# Antibody side chains at the surface of a KH-domain protein

The target is a putative RNA-binding protein containing a KH domain, possibly a ribosomal protein, from Pseudomonadota.

Target sequence: MDTSLKQSLKAKAHHLKPVVLMGAKGLTLPVIEETNVALLAHELIKVKINGIEKSERQIIAIELCKQLHAELIQLIGNTAIIYRENVTD

Starting antibody Fv, numbered sequentially along each chain: VH: QVQLVQSGAEVKKPGSSVKVSCKASGYRLSLYGHSWVRQAPGQGLEYLGYIFLRAGFINYNDKFKGRVTITADKSTSTAYMELSSLRSEDTAVYYCARLGVVNTRVHKAVWGQGTMVTVSS VL: DVVMTQSPLSLPVTLGQPASISCRSSQSLVDASGDSLLYWFQQRPGQSPRRLIYKASNRDSGVPDRFSGSGSGTDFTLKISRVEAEDVGVYYCMQKVEDFRTFGQGTKLEIK

Folding the sequences together gives this model.
Amino acid sequence: MDTSLKQSLKAKAHHLKPVVLMGAKGLTLPVIEETNVALLAHELIKVKINGIEKSERQIIAIELCKQLHAELIQLIGNTAIIYRENVTD
Amino acid sequence: QVQLVQSGAEVKKPGSSVKVSCKASGYRLSLYGHSWVRQAPGQGLEYLGYIFLRAGFINYNDKFKGRVTITADKSTSTAYMELSSLRSEDTAVYYCARLGVVNTRVHKAVWGQGTMVTVSS
Amino acid sequence: DVVMTQSPLSLPVTLGQPASISCRSSQSLVDASGDSLLYWFQQRPGQSPRRLIYKASNRDSGVPDRFSGSGSGTDFTLKISRVEAEDVGVYYCMQKVEDFRTFGQGTKLEIK
């Protein structure tokens, strides 16, 4: 991802509210499905990761992005900012 | 215009296999999770398994795990369910479905028309 | 496994009267956001099922407002305020709280 684009996305994300909440059960099928839905609708979203140790949050955020072919823009505390462009084809 | 179209009815002998196809039109199948559900005559709905190609996720009901194989072909926007070692109690209508989650037209629940599979000797 | 239990299994109703269908889960269906991941489907005779209600209380588009869902956690209700002839069929609840989906046994609604 272009550094200029990444900085722009960080700025845009600052005022977003989390649209997906992940609980202590972590990366479950309902979470993956909800996150995919949110990415299709918004491209840039916040995912709140609750009840998970800080080092584990990064691992889970990376895995979520890998499974959904999304990019992890930033992880701030318990909030992951993720991006996936909706491309035709 | 979003729909799922399944392959036609099948009559099979015990011990054989059946492969049911489910083609998505109006959307790309690989972008959403899809479930397989069956209904024996006069009975309720029974979940078989799930596929979500984008996430690389495939999941089976443990009751069928040894006999059910679910696959999909991104290029044809088609999912498949194969049930092996057929028994008479596998006689049912088999559905594919995008069961949906929420709130927008891209997440609308969609069911195929069903495929009758009859297992008889 | 999450067990879904419906009652009644058979529901004869006089045309124009209300109907109520109960669904109970063996575990809480509440997710981290406070939503109950409980869904209602209708299957008319000879047709594929269709979704009526998502996340316990939200009607799908095109579903008449005489249908309403309520409840949270483990106890849920589907209500039809005035039963019409087109409402004949079997109603199923389904959970999506885990990696597996499970259905209730179904409630057959029929006109007396």
């Amino acid at each position: 991802m272009d550094t200029s684009l990444k900085q722009s996305l960080k700025a845009k994300a600052h005022h977003l509210k989390p649209v997906v909440l992940m609980g202590a059960k972590g990366l479950t099928l309902p979470v993956i499905e909800e996150t995919n839905v949110a990415l299709l609708a918004h491209e840039l979203i916040k995912v709140k990761i609750n009840g998970i140790e800080k080092s584990e949050r990064q691992i889970i955020a990376i895995e979520l992005c890998k499974q959904l072919h999304a990019e992890l823009i930033q992880l701030i505390g318990n909030t992951a900012i993720i991006y996936r462009e909706n491309v035709t084809d | 215009q979003v729909q799922l179209v399944q392959s036609g009815a099948e009559v099979k002998k015990p011990g054989s296999s059946v492969k049911v196809s489910c083609k998505a039109s109006g959307y790309r199948l690989s972008l959403y999770g899809h479930s397989w559900v069956r209904q024996a005559p006069g009975q309720g709905l029974e979940y078989l398994g799930y596929i979500f190609l984008r996430a690389g996720f495939i999941n089976y009901n443990d009751k069928f795990k040894g006999r059910v194989t679910i696959t999909a072909d991104k290029s044809t926007s088609t999912a498949y369910m194969e049930l092996s070692s057929l028994r008479s109690e596998d006689t049912a209508v088999y559905y594919c479905a995008r069961l949906g989650v929420v709130n927008t037209r891209v997440h609308k629940a969609v069911w195929g028309q069903g495929t009758m599979v009859t297992v008889s000797s | 496994d999450v067990v879904m239990t419906q009652s009644p299994l058979s529901l004869p109703v006089t045309l124009g009267q209300p109907a109520s269908i109960s669904c109970r889960s063996s575990q809480s269906l509440v997710d981290a956001s406070g939503d109950s991941l409980l869904y209602w489907f209708q299957q008319r005779p000879g047709q594929s099922p269709r979704r009526l209600i998502y996340k316990a209380s939200n009607r799908d588009s095109g579903v008449p407002d005489r249908f309403s869902g309520s409840g949270s956690g483990t106890d849920f209700t589907l209500k039809i305020s005035r039963v019409e002839a087109e409402d004949v069929g079997v109603y199923y609840c389904m959970q999506k709280v885990e990696d597996f989906r499970t259905f209730g046994q179904g409630t057959k609604l029929e006109i007396k």

Every structure and binding effect described here is a computational prediction, not a measurement.

## Mutant 1

We replace A with T at light-chain position 32 and E with F at light-chain position 98. Predicted affinity turns out lower than for the starting parent sequence. In the parent, A32 rests against target L21 and M22, and E98 forms a salt bridge with target K25. The mutant has no reliable bound structure, so crowding by threonine and loss of the charge pair are only possible explanations.

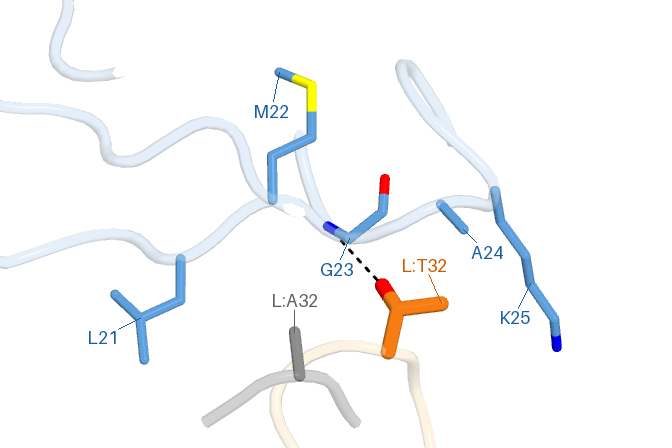
A to T at light-chain position 32, with the old side chain gray, the new one orange, and target L21, M22 and K25 among the residues in blue. Throughout, dashed lines are the polar contacts of just the one model drawn; only those that persist from model to model count as bonds in the text.

## Mutant 2

Bearing L to N at heavy-chain position 31 and A to L at heavy-chain position 55, the antibody is predicted to bind less strongly. The L31 backbone hydrogen-bonds to target N36, while A55 just grazes target I32, Q67 and L68. Leucine may be too large there, but the mutant cannot be placed with confidence, and the two effects cannot be separated.

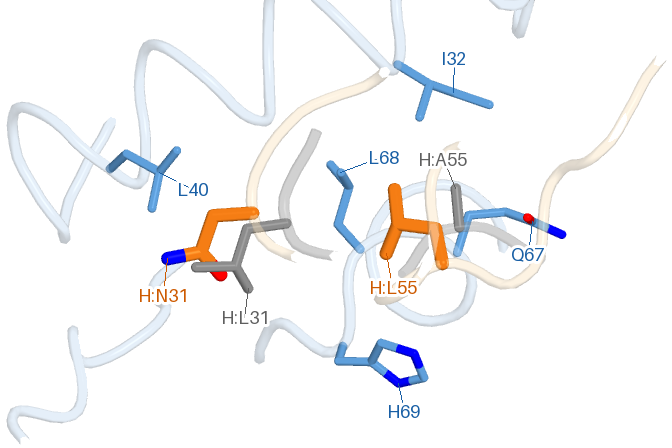
Heavy-chain L to N at position 31 and A to L at position 55, with target I32, L40, Q67 and L68.

## Mutant 3

R to E at heavy-chain position 28 versus the parent sequence: the predicted advantage in binding goes to the parent. R28 lies against target D89, so glutamate would put one acid beside another. Repulsion is a reasonable inference, though no dependable model of the mutant complex supports it.

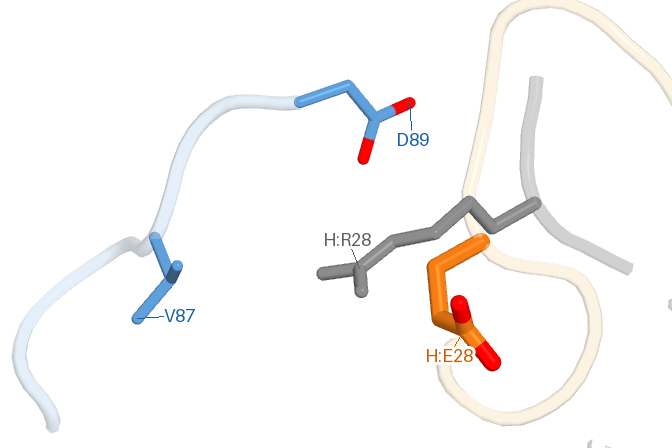
R to E at heavy-chain position 28, with target V87 and D89.

## Mutant 4

After Y to N at heavy-chain position 50, computed affinity is reduced. Y50 lies against target L29 and E33 and hydrogen-bonds to E33. The shorter asparagine probably cannot supply the same surface or reach, although the mutant's binding geometry is uncertain.

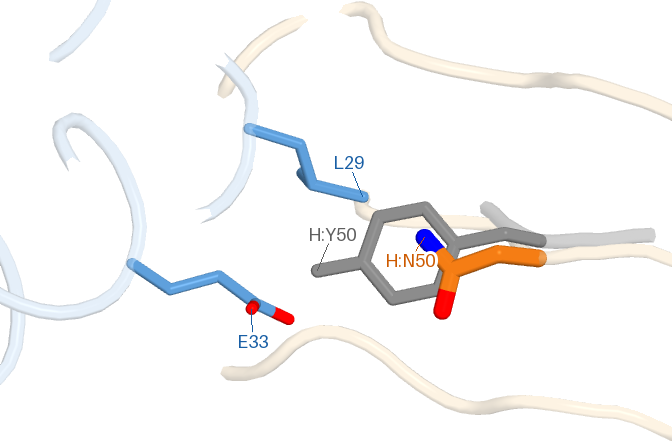
Y to N at heavy-chain position 50, with target L29 and E33.

## Mutant 5

For V to T at heavy-chain position 101 with N to V at heavy-chain position 103, the prediction is worse binding. In the parent sequence, V101 contacts target E33 and N103 only brushes target V37. No trustworthy complex emerges for the mutant, and the old contacts do not explain the decline.

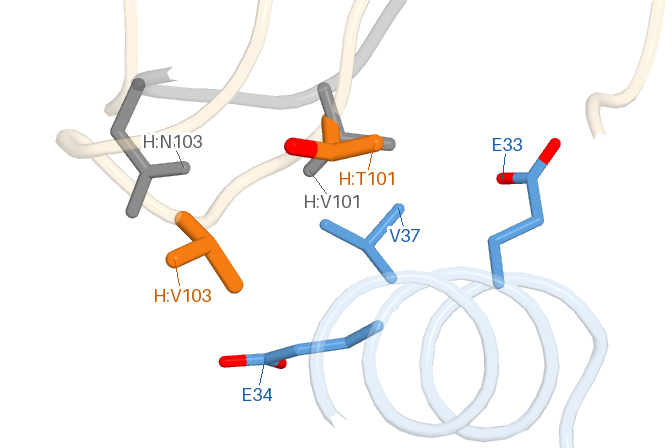
Heavy-chain V to T at position 101 and N to V at position 103, with target E33, E34 and V37.

## Mutant 6

Compared with the parent sequence, a mutant with R to L at heavy-chain position 54 and V to H at heavy-chain position 106 ranks far higher for predicted binding. R54 presses against target R84, bringing positive charges together. L54 keeps the backbone hydrogen bond to target H69 and also nestles against that residue. Position 106 makes no consistent contact before or after. Relief of repulsion is therefore a plausible cause, though neither replacement is tested alone. Both enter the parent sequence.

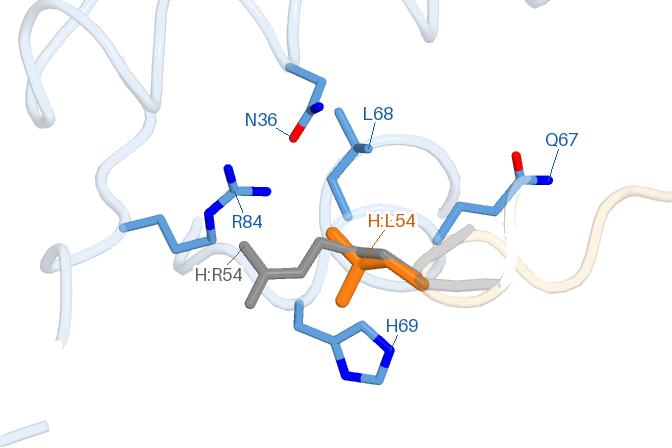
R to L at heavy-chain position 54, with target N36, H69 and R84.

## Mutant 7

Following F to W at heavy-chain position 57, modelled affinity turns out higher. F57 contacts target L29, whereas W57 spreads over T28, L29 and I32 and hydrogen-bonds to target Q67. Its broader ring and NH donor appear to suit this greasy patch with a polar rim. Light-chain D99 also recovers a hydrogen bond to the target L29 backbone seen in the starting complex. W57 is carried forward.

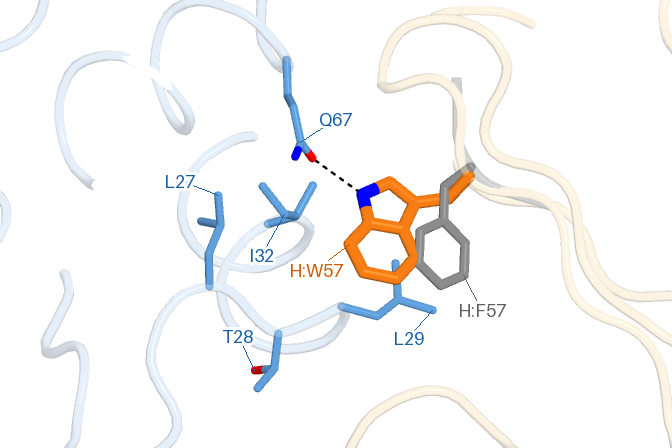
F to W at heavy-chain position 57, with target T28, L29, I32 and Q67.

## Mutant 8

Carrying H to D at heavy-chain position 107 and R to A at light-chain position 101, the antibody is expected to bind more strongly. D107 touches target V37, as histidine does, while A101 gives up arginine's salt bridge to target E33. These contacts do not explain the gain.

Both replacements join the parent sequence. In its model, heavy-chain H106 lies against target L40 and A41 and hydrogen-bonds to the L40 backbone.

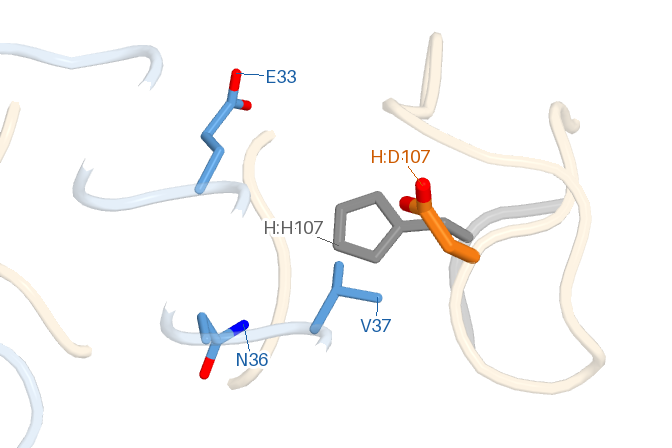
H to D at heavy-chain position 107, with target E33, N36 and V37.

## Mutant 9

L to S at heavy-chain position 31 versus the parent sequence: roughly a tie in predicted binding. The hydrogen bond to target N36 uses the antibody backbone and survives, suggesting that the leucine side chain adds little. A salt bridge between heavy-chain R28 and target D89 disappears at no evident cost. The parent keeps L31.

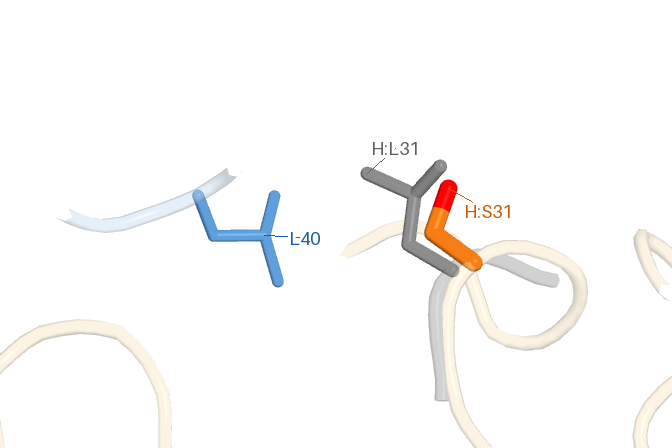
L to S at heavy-chain position 31, with target L40.

## Mutant 10

After A to L at heavy-chain position 55, this time alone, predicted affinity is sharply reduced. A55 sits against target Q67, and leucine reaches target I32 as well. Meanwhile heavy-chain F52 leaves target I32 and L68 and meets E33, and heavy-chain W57 loses target T28. The added bulk seems to displace its aromatic neighbours, and new light-chain contacts with target L21 and M22 do not compensate. A55 stays.

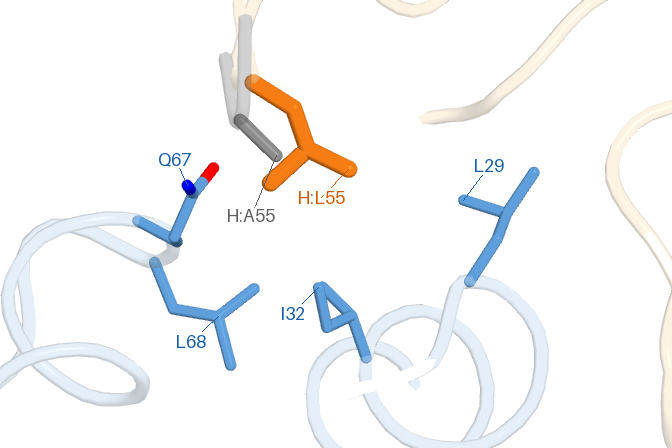
A to L at heavy-chain position 55, with target L29, I32, Q67 and L68.

## Mutant 11

For L to P at heavy-chain position 31 with K to Q at light-chain position 55, the computed verdict is far worse binding. P31 retains the backbone hydrogen bond to target N36, but Q55 loses lysine's salt bridge to target E34, and heavy-chain H106 loses its bond to the target L40 backbone. The missing charge may matter because light-chain D31 and D35 also lie near E34. Proline could also strain its loop. Neither replacement is kept.

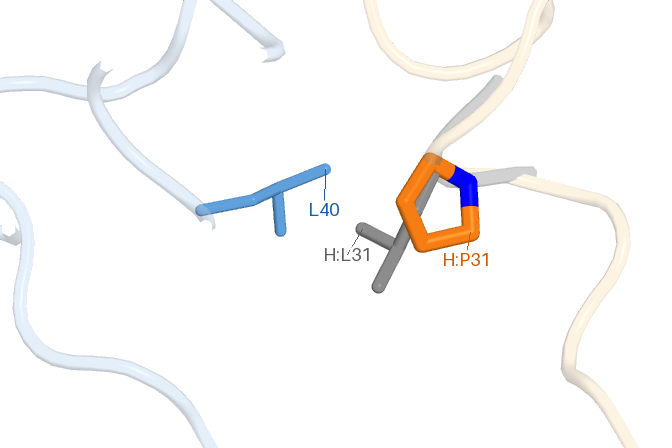
L to P at heavy-chain position 31, with target L40.

## Mutant 12

Set against the parent sequence, a mutant with L to T at heavy-chain position 31 and F to G at heavy-chain position 52 ranks lower for predicted binding. T31 keeps the backbone bond to target N36 and adds contact with target L40. Glycine gives up all of F52's contact with target I32, N36 and L68, the likelier source of the decline. Elsewhere, heavy-chain V101 gains target V37 and light-chain L37 loses target P30.

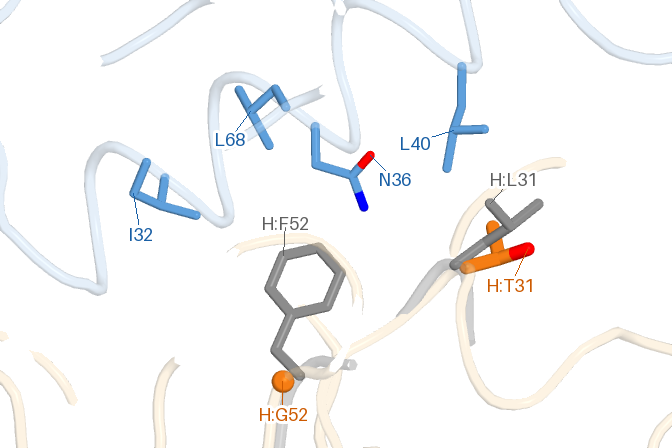
Heavy-chain L to T at position 31 and F to G at position 52, with target I32, N36, L40 and L68.

## Mutant 13

Following R to T at heavy-chain position 28 and L to K at heavy-chain position 31, predicted affinity turns out about the same. T28 loses arginine's salt bridge to target D89 and its hydrogen bond to the target V87 backbone. K31 preserves the backbone bond to target N36, while heavy-chain H106 loses its bond to target L40. The lost interactions look dispensable, unless lysine offsets them. The parent sequence stands.

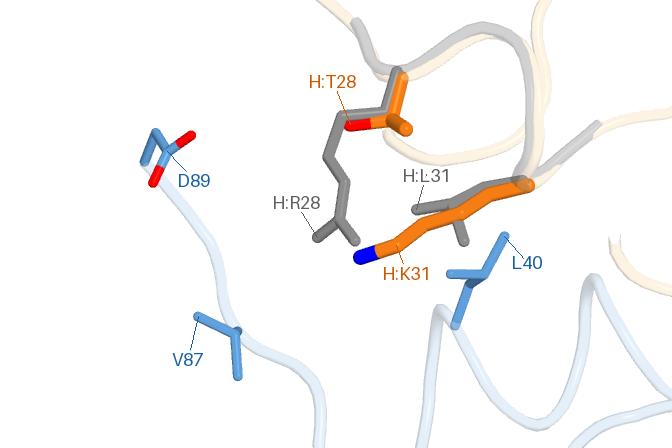
Heavy-chain R to T at position 28 and L to K at position 31, with target L40, V87 and D89.

## Mutant 14

With Y to K at heavy-chain position 50 and L to Q at heavy-chain position 54, the antibody is predicted to bind less strongly. K50 still touches target L29 and E33, now with a salt bridge to E33, and Q54 keeps leucine's contacts with target H69. Heavy-chain F52 and V101 gain target E33 and V37 respectively, while light-chain L37 loses target P30. The contacts offer no clear explanation; perhaps the more polar side chains cost more to withdraw from water.

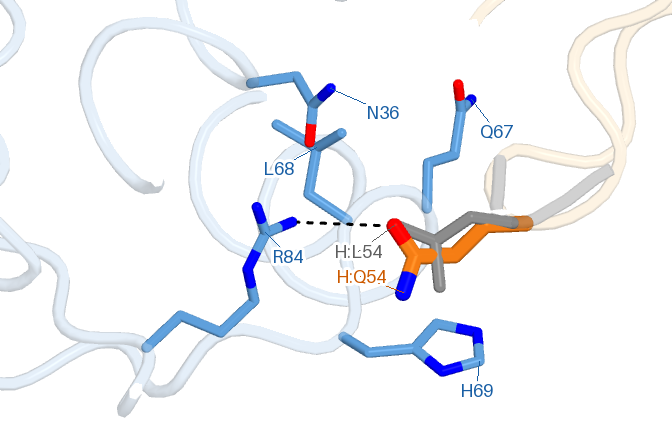
L to Q at heavy-chain position 54, with target N36, H69 and R84.

## Mutant 15

A to F at heavy-chain position 55 versus the parent sequence: a large predicted advantage in binding for the parent. Alanine fits against target Q67, whereas the phenylalanine mutant has no convincing bound arrangement. Together with the leucine result, this suggests there is too little room for a large side chain.

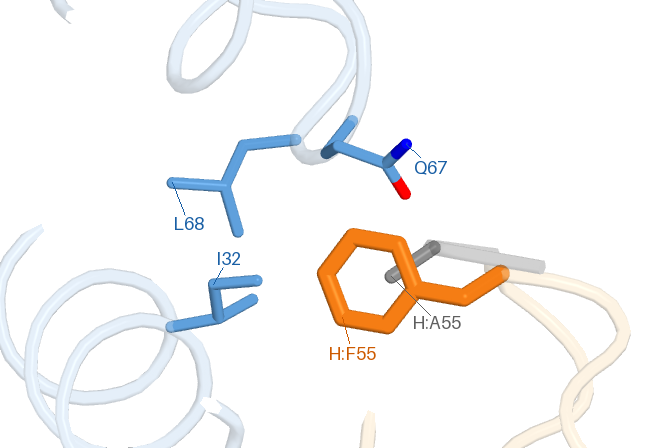
A to F at heavy-chain position 55, with target I32, Q67 and L68.

## Mutant 16

After W to Y at heavy-chain position 57 and A to K at light-chain position 32, computed affinity is greatly reduced. Y57 contacts target L29, I32 and Q67 and keeps the Q67 hydrogen bond, but misses T28. K32 meets target G23 instead of L21, which light-chain S33 now touches. Heavy-chain A55 loses target Q67, and heavy-chain H106 loses its bond to target L40. The smaller ring, the longer lysine or both may disturb the fit.

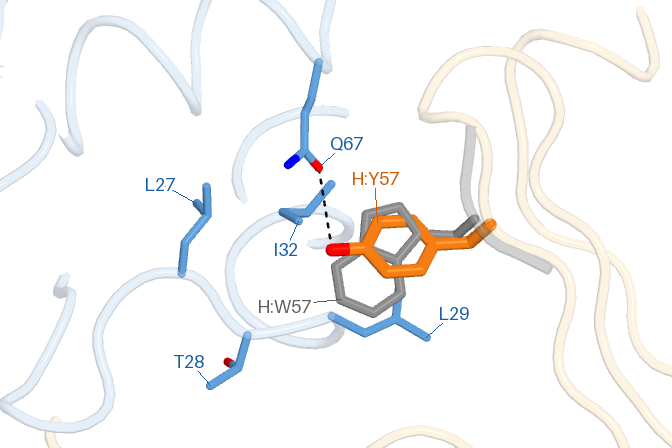
W to Y at heavy-chain position 57, with target T28, L29, I32 and Q67.

## Mutant 17

Benchmarked against the parent sequence, L to F at heavy-chain position 31 ranks about equally for predicted binding. F31 keeps the backbone bond to target N36 and reaches target R84. Heavy-chain V101 gains target V37, while heavy-chain H106 loses its bond to target L40. The extra contact brings no evident net benefit, so L31 remains.

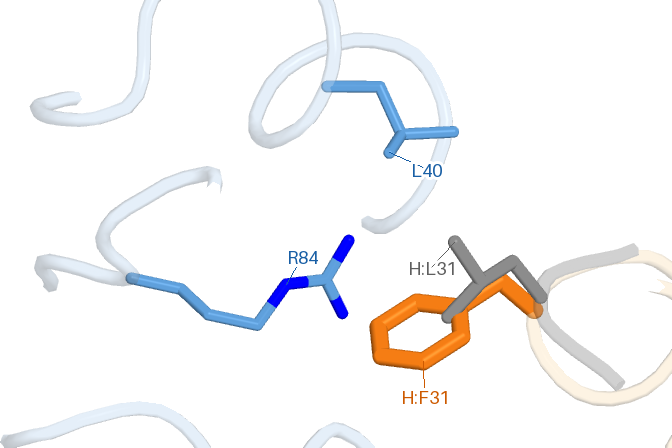
L to F at heavy-chain position 31, with target L40 and R84.

## What the target asks of a binder

The best design is mutant 8, predicted to bind far better than the start. It carries heavy-chain L54, W57, H106 and D107 and light-chain A101.

Final sequence: VH: QVQLVQSGAEVKKPGSSVKVSCKASGYRLSLYGHSWVRQAPGQGLEYLGYIFLLAGWINYNDKFKGRVTITADKSTSTAYMELSSLRSEDTAVYYCARLGVVNTRHDKAVWGQGTMVTVSS VL: DVVMTQSPLSLPVTLGQPASISCRSSQSLVDASGDSLLYWFQQRPGQSPRRLIYKASNRDSGVPDRFSGSGSGTDFTLKISRVEAEDVGVYYCMQKVEDFATFGQGTKLEIK

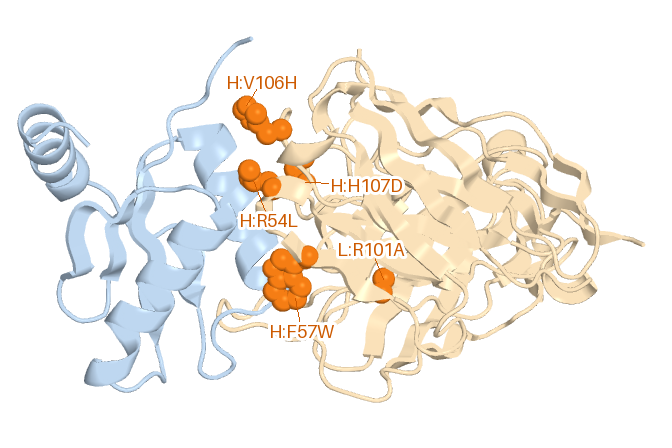
The whole final complex, with the target pale blue, the antibody pale orange and side chains that differ from the start as orange spheres.

The predictions favor aromatic side chains in the second heavy-chain binding loop, covering target L29, I32 and L68. Tryptophan at position 57 and tyrosine at 50 are each supported by a single replacement, and phenylalanine at 52 by a paired one. Among these rings, position 55 does best staying small, as alanine. At 54, near target H69 and R84, leucine appears preferable to arginine or glutamine, though both comparisons involve a second replacement.

Around this core, the favored design pairs light-chain K96 and K55 with target E33 and E34, keeps a small residue at light-chain position 32, and sets heavy-chain H106 and D107 against target L40 and V37. Their individual contributions remain unresolved. Heavy-chain position 31 works through its backbone and accepts side chains as different as serine and phenylalanine.

The predictions argue against bulk at heavy-chain position 55, against shrinking the aromatic residues around it, and probably against like charges facing target R84 or D89. Salt bridges alone are a poor guide here: a mutant can lose one and rise in predicted affinity, or gain one and fall.